Student: The target is a HicA family toxin from Bacillales, part of a type II toxin-antitoxin system, and the chain shown may be one domain of it. Its sequence is: MSRIEKKFEKIIRSPDNTDWRELETLIKYYGCQVKEGRSHKIVFHKIRNRPLTISVHGGKVKTVYVKEIIKLIEEIREEDNYD
The binder is a 94-residue minibinder, and the starting design is: DELLELVYIGKSILDNIKSEKAEKLKDELETAVDFYPEDKLKFLKMLYYVFEDMKEELSYSEYFSSDSKVSLEAAKKFVEGGIKLIKEVLKENQ

In silico complex, binder last:
Amino acid sequence: MSRIEKKFEKIIRSPDNTDWRELETLIKYYGCQVKEGRSHKIVFHKIRNRPLTISVHGGKVKTVYVKEIIKLIEEIREEDNYD
Amino acid sequence: DELLELVYIGKSILDNIKSEKAEKLKDELETAVDFYPEDKLKFLKMLYYVFEDMKEELSYSEYFSSDSKVSLEAAKKFVEGGIKLIKEVLKENQ
Repeated sequence: MSRIEKKFEKIIRSPDNTDWRELETLIKYYGCQVKEGRSHKIVFHKIRNRPLTISVHGGKVKTVYVKEIIKLIEEIREEDNYD
Repeated sequence: DELLELVYIGKSILDNIKSEKAEKLKDELETAVDFYPEDKLKFLKMLYYVFEDMKEELSYSEYFSSDSKVSLEAAKKFVEGGIKLIKEVLKENQ
């Protein structure tokens, strides 16, 4: 299992108060683009028409947003396997 | 600007919905504003997604604050009207 896959599994097991920098590294590996909004991070990927809006406070991300990122990565991995 | 008024009033309605999803929807309205006016299509699509989710969230009357200055029925009517307006403007961008 790669370092990235180990990081993903770790976040799945313990999503509470995950560091944004860890999440950013992970989603960029899976092909997401990240833009800085006025007060949020905006996450784009071609498999979704609706970008994710991610609040970051003190470098941490609330569990609800971490779970949305997990679901996005799972969808990306499924698309890769199906093709 | 009628479209920006949807954002301002939408945020006010969401302030009266006591749910974690309402907080996420307020954050998404800020993202929508980040697209406007440079990418009007992305703004409208984001606004449409948020308003459809607001409609569902308002269907749970127990989430709506009893202290609200705006009635639940007025909030529902506004959101329905907003969806219709957003759809009309989206059609014009065929």
Where do they meet?

Tutor: On the target, the site combines helix residues V64, Y65 and E68, strand residues I42, F44 and T53, and loop residues including G37, R38, N49, R50, P51 and S55. So it offers greasy and aromatic patches beside charged ones. The binder covers it with its helices 2 and 3. Every structure and every verdict on binding here is computed; none is measured. The starting design is our first reference.

Student: The first trial pairs K24R with Y49L. In the binder's helix 2, K24 lies against the target's V64 and Y65 and forms a salt bridge with E68. In helix 3, Y49 rests on N49 and R50. Is it true, as my colleague thinks, that this variant is predicted to bind more poorly than the reference?

Tutor: Yes, your colleague is right, and the predicted loss is large. The model finds no dependable placement, so there are no new contacts to read. R24 keeps the positive charge, so one possible reason is that L49 lacks the aromatic ring that sits on R50. The pair isn't separated, though.

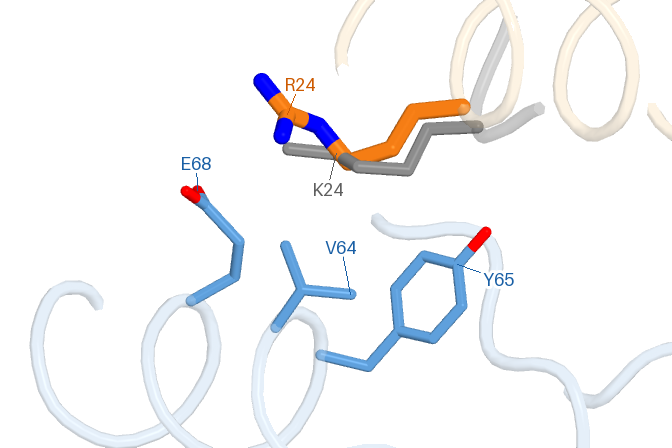
K24R on the binder, with the old side chain in gray, the new one in orange and the target's V64, Y65 and E68 in blue. In every panel, a dashed line is a polar contact in that particular model; the discussion ignores those that don't recur across predictions.

Student: The next trial, again from the starting design, joins Y49T and V50Q. Y49 still covers the target's N49 and R50, while its neighbour V50 only grazes R50. Which better describes the variant: a stronger predicted binder than the reference, or a weaker one?

Tutor: A weaker one, by a wide margin in the prediction. Again no trustworthy pose emerges. Threonine is small and has no ring, so it probably covers less of R50 than tyrosine does, but V50Q may share the blame.

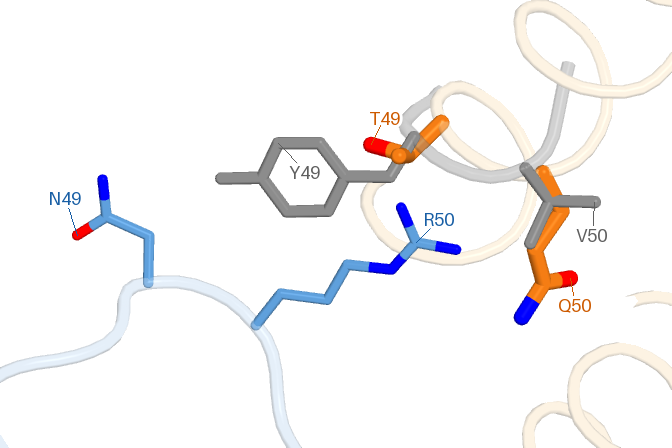
Y49T and V50Q on the binder, beside the target's N49 and R50.

Student: Now K24W and D34S. K24 has the contacts we described, with V64, Y65 and E68. D34, also in helix 2, packs against the target's G37 and R38, hydrogen-bonds to R38's backbone and forms a salt bridge with R38. Does this pair make a weaker binder, by prediction?

Tutor: Yes, much weaker. The model can't place the variant reliably. Both substitutions remove a charge that faces an opposite charge on the target, which plausibly hurts, though we can't say which matters more.

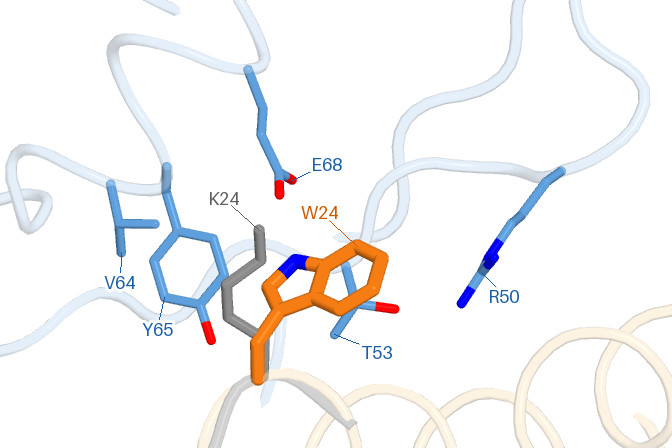
K24W laid onto the earlier design's pose, with the target's R50, T53, V64, Y65 and E68.

Student: Next come T31I and D53E. T31, in helix 2, lies against the target's I42 and hydrogen-bonds to T53. D53, in helix 3, forms a salt bridge with R50. Suppose someone swapped these in. Would that be a predicted upgrade?

Tutor: No, a steep predicted downgrade, with no settled pose. I31 is greasy enough for I42 but cannot hydrogen-bond to T53 through its side chain, which may be the cost. E53 keeps the negative charge but is longer, and its part remains unclear.

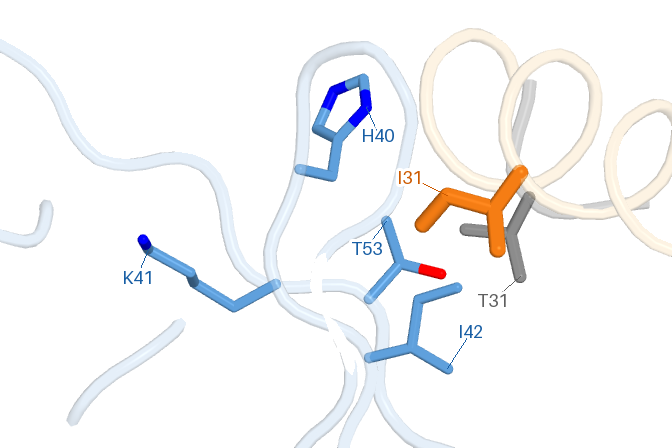
T31I laid onto the earlier design's pose, with the target's H40, K41, I42 and T53.

Student: This trial has E28W and V33I, both in helix 2. E28 makes a salt bridge with the target's R50, and V33 only brushes R38. Does my colleague's guess of weaker predicted binding than the reference hold here?

Tutor: It does, and the predicted drop is large. The model settles on no arrangement it trusts. Tryptophan is bulky and uncharged, so it can't replace E28's salt bridge with R50. V33I is a small change at the edge, but it isn't tested alone.

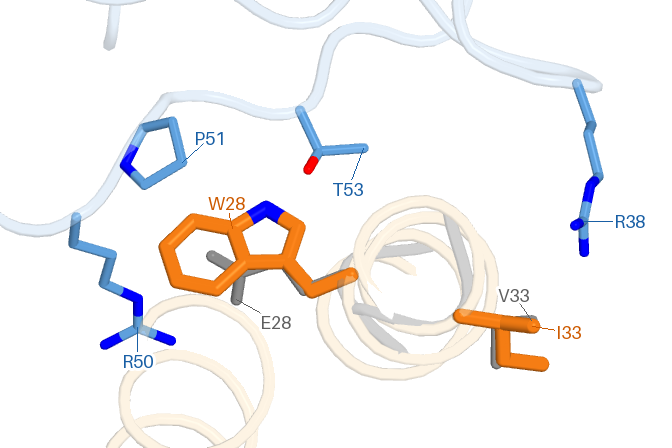
E28W and V33I laid onto the earlier design's pose, with the target's R38, R50, P51 and T53.

Student: Then L25Y with E30Q, also in helix 2. L25 makes only slight contact with the target's R50, and E30 only slight contact with H40. Is the variant better described as a stronger predicted binder or a weaker one?

Tutor: Weaker, though the predicted loss is less severe than in the earlier trials. The pose is too uncertain to show what Y25 and Q30 do. Since both old residues have such light contacts, the interface offers no clear explanation for the result.

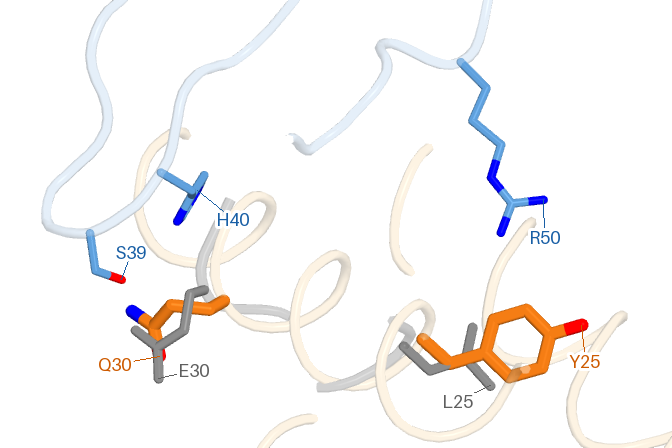
E30Q and L25Y on the binder, near the target's S39, H40 and R50.

Student: Now K42R and E56K, both in helix 3. K42 just reaches the target's F44, and E56 has no steady contact. Does this pair weaken the predicted binding?

Tutor: No, it strengthens it, clearly though not dramatically. R42 now sits firmly against F44, and the binder's F35 gains contact with I42. Arginine's larger, flat end group may suit an aromatic ring better than lysine does. K56 still touches nothing steadily, but its share can't be excluded. Both substitutions carry forward into the new reference.

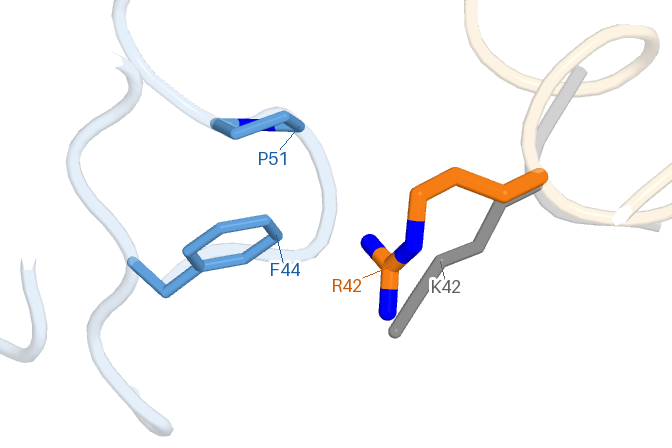
K42R on the binder, beside the target's F44 and P51.

Student: On that reference, the trial is F35I and D67E. F35, in helix 2, covers the target's I42 and F44. D67 is in a loop with no steady contact. Would swapping these in be a predicted upgrade?

Tutor: No, a predicted downgrade of moderate size. I35 keeps F44 but loses I42, perhaps because isoleucine is smaller than phenylalanine and has no ring. Elsewhere, E20 loses V64 and K24 no longer packs against E68. New contacts, including a salt bridge from the binder's E38 to the target's K35, don't make up for that.

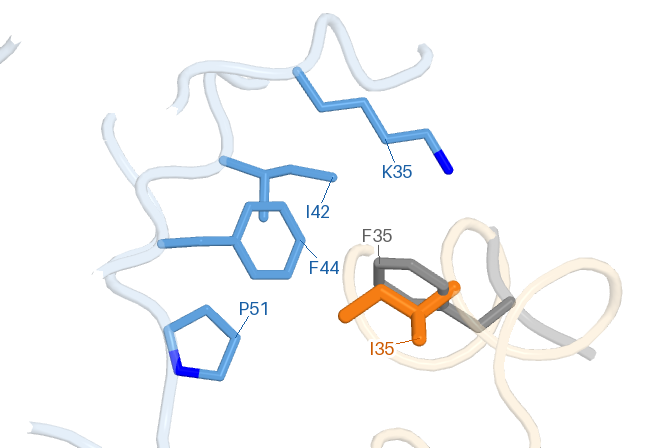
F35I on the binder, with the target's K35, I42, F44 and P51.

Student: The next pair is E23F and K24M, neighbours in helix 2. E23 only skims the target's Y65. K24 lies against V64, Y65 and E68 and has its salt bridge with E68. My colleague expects weaker predicted binding than the reference. Is that so?

Tutor: No, the variant is predicted to bind far more strongly. F23 now covers K62 and Y65, while M24 keeps V64 and Y65 but gives up the salt bridge. The likely gain is more greasy and aromatic surface against this patch, enough to outweigh the lost charge pair. The two substitutions aren't separated. Both carry forward, alongside R42 and K56.

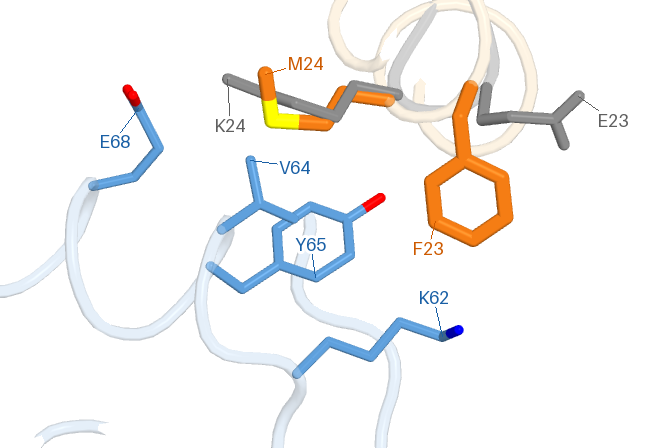
K24M and E23F on the binder, with the target's K62, V64, Y65 and E68.

Student: From this reference we have E20D and D34N. E20 rests on the target's V64. D34 packs against R38 and hydrogen-bonds to its backbone. Stronger or weaker, by prediction?

Tutor: Much weaker. D20 still reaches V64, but N34 loses R38 and only lightly meets G37 and I42. Asparagine is neutral, so it probably suits the positively charged R38 less well than aspartate does.

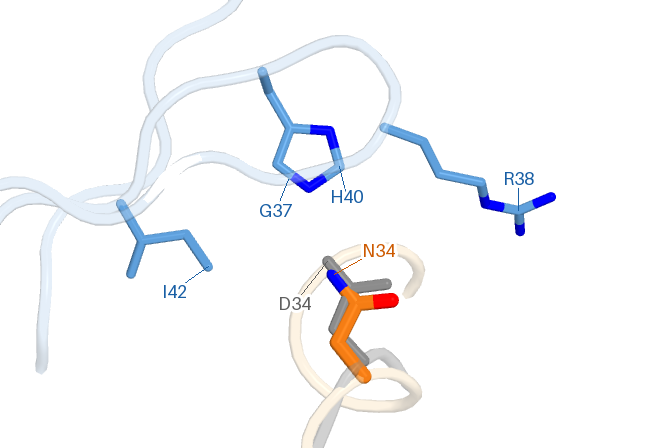
D34N on the binder, near the target's G37, R38, H40 and I42.

Student: Next, T31A and R42K. T31 now hydrogen-bonds to the target's H40 and T53 and lies against I42 and T53. R42 covers F44. Do these make the binder weaker, in the prediction?

Tutor: Yes, weaker, by a moderate amount. A31 keeps its packing against I42 and T53 and adds H40, but loses both hydrogen bonds, since alanine's side chain can't form them. K42 still sits on F44. D34 also loses its packing against R38, so the cause may be shared.

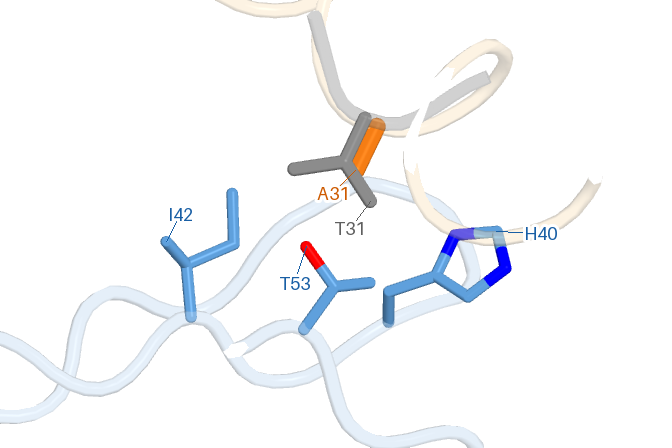
T31A on the binder, with the target's H40, I42 and T53.

Student: This one combines E28A and F35D. E28 holds its salt bridge with the target's R50, and F35 rests on I42 and F44. Would it be a predicted upgrade?

Tutor: No, a severe predicted downgrade, with no reliable pose. Alanine cannot form a salt bridge with R50, and a charged aspartate is a poor match for greasy I42 and F44. Either could account for the loss.

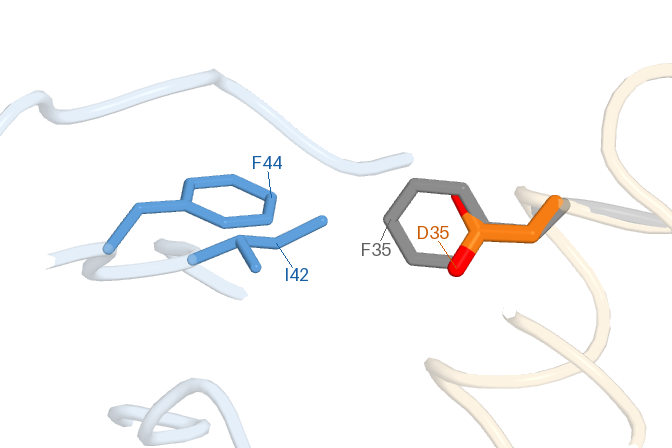
F35D laid onto the earlier design's pose, with the target's I42 and F44.

Student: Now E20V and V50E. E20 touches the target's V64, and V50 has only marginal contact with R50. Is my colleague right to expect poorer predicted binding than the reference?

Tutor: Yes, far poorer, and the model commits to no pose. The contacts don't explain it: valine could suit V64, and a negative E50 could suit R50, yet the pair fares badly in the prediction.

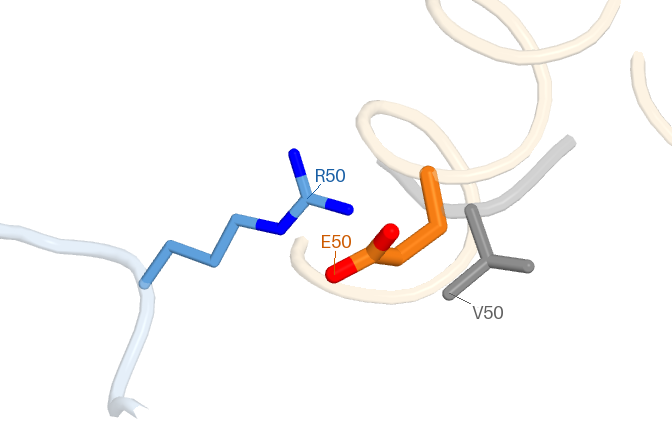
V50E laid onto the earlier design's pose, with the target's R50.

Student: The next trial has D27H and Y49E. D27, in helix 2, hydrogen-bonds to the target's H40, S55 and Y65 and also packs against H40. Y49 lies on R50. Which is it, a stronger predicted binder or a weaker one?

Tutor: A much weaker one, again without a dependable pose. Histidine is bulkier than aspartate and lacks its negative charge, so it may not fit D27's hydrogen-bonding spot. E49 could attract R50 but has no ring to lay on it.

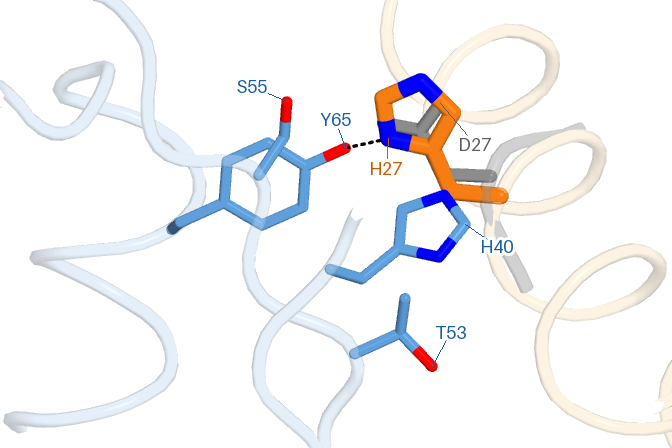
D27H on the binder, with the target's H40, T53, S55 and Y65.

Student: Then E30T and F35V. E30 now hydrogen-bonds to the target's H40 and packs against it, and F35 covers I42 and F44. Is the predicted binding weaker?

Tutor: Yes, far weaker. T30 still rests on H40 but loses the hydrogen bond. V35 loses F44 and makes only faint contact with K35 and I42, probably because valine is too small to fill phenylalanine's place.

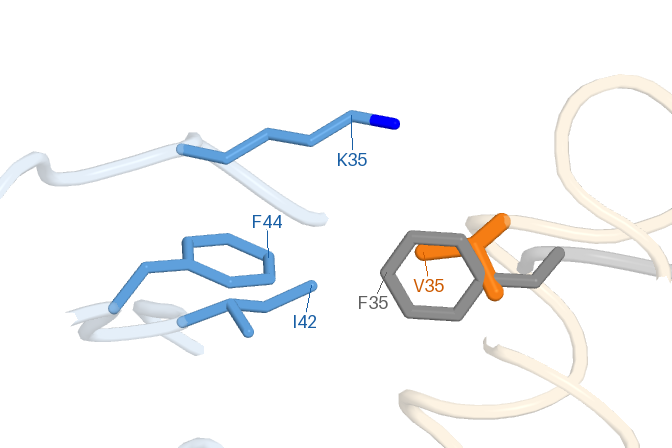
F35V on the binder, with the target's K35, I42 and F44.

Student: And F23L with E28R? F23 covers the target's K62 and Y65, and E28 has its salt bridge with R50. Upgrade or downgrade, by prediction?

Tutor: A downgrade, and a large one, with the placement left unresolved. R28 places a positive charge near the positive R50, which likely repels it. L23 is greasy but lacks the ring, so it may contribute too.

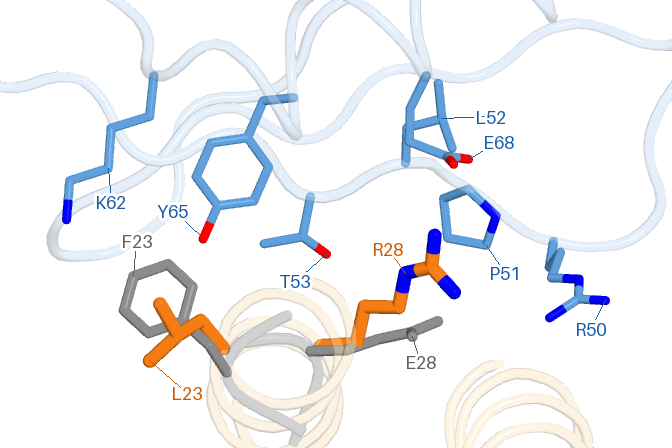
E28R and F23L on the binder, with the target's R50, P51, L52, T53, K62, Y65 and E68.

Student: Which design comes out best?

Tutor: The one with K42R, E56K, E23F and K24M, predicted to bind far more strongly than the starting design. Its sequence is: DELLELVYIGKSILDNIKSEKAFMLKDELETAVDFYPEDKLRFLKMLYYVFEDMKKELSYSEYFSSDSKVSLEAAKKFVEGGIKLIKEVLKENQ

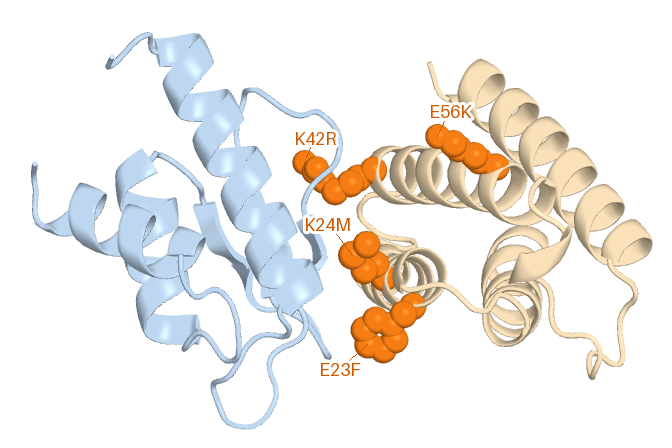
The whole final complex, with the target in pale blue, the binder in pale orange and the side chains that differ from the start as orange spheres.

Student: So what does this target want from a binder?

Tutor: The predictions favor a helix 2 that mixes greasy and acidic contacts. Near the target's K62, V64 and Y65, they favor F23 and M24, although those two arrive together. At 35, phenylalanine fits I42 and F44 best: isoleucine, valine and aspartate all do worse, each alongside another change.

Negative charge is favored at 28 and 53, facing R50, and at 34, facing R38. Tryptophan, alanine and arginine at 28, and serine and asparagine at 34, all come with large predicted losses. At 53 only glutamate is tried, so even that acid isn't a proven substitute. D27 and T31 appear to matter for their hydrogen bonds, and E30 for its contact with H40.

In helix 3, the predictions favor an aromatic Y49 on R50, since leucine, threonine and glutamate all accompany large losses, and R42 on F44. What to avoid, then, is small side chains where a ring packs, and lost or reversed charge opposite the arginines. The substitutions are all tested in pairs, so these are leads for single-change tests, not settled rules.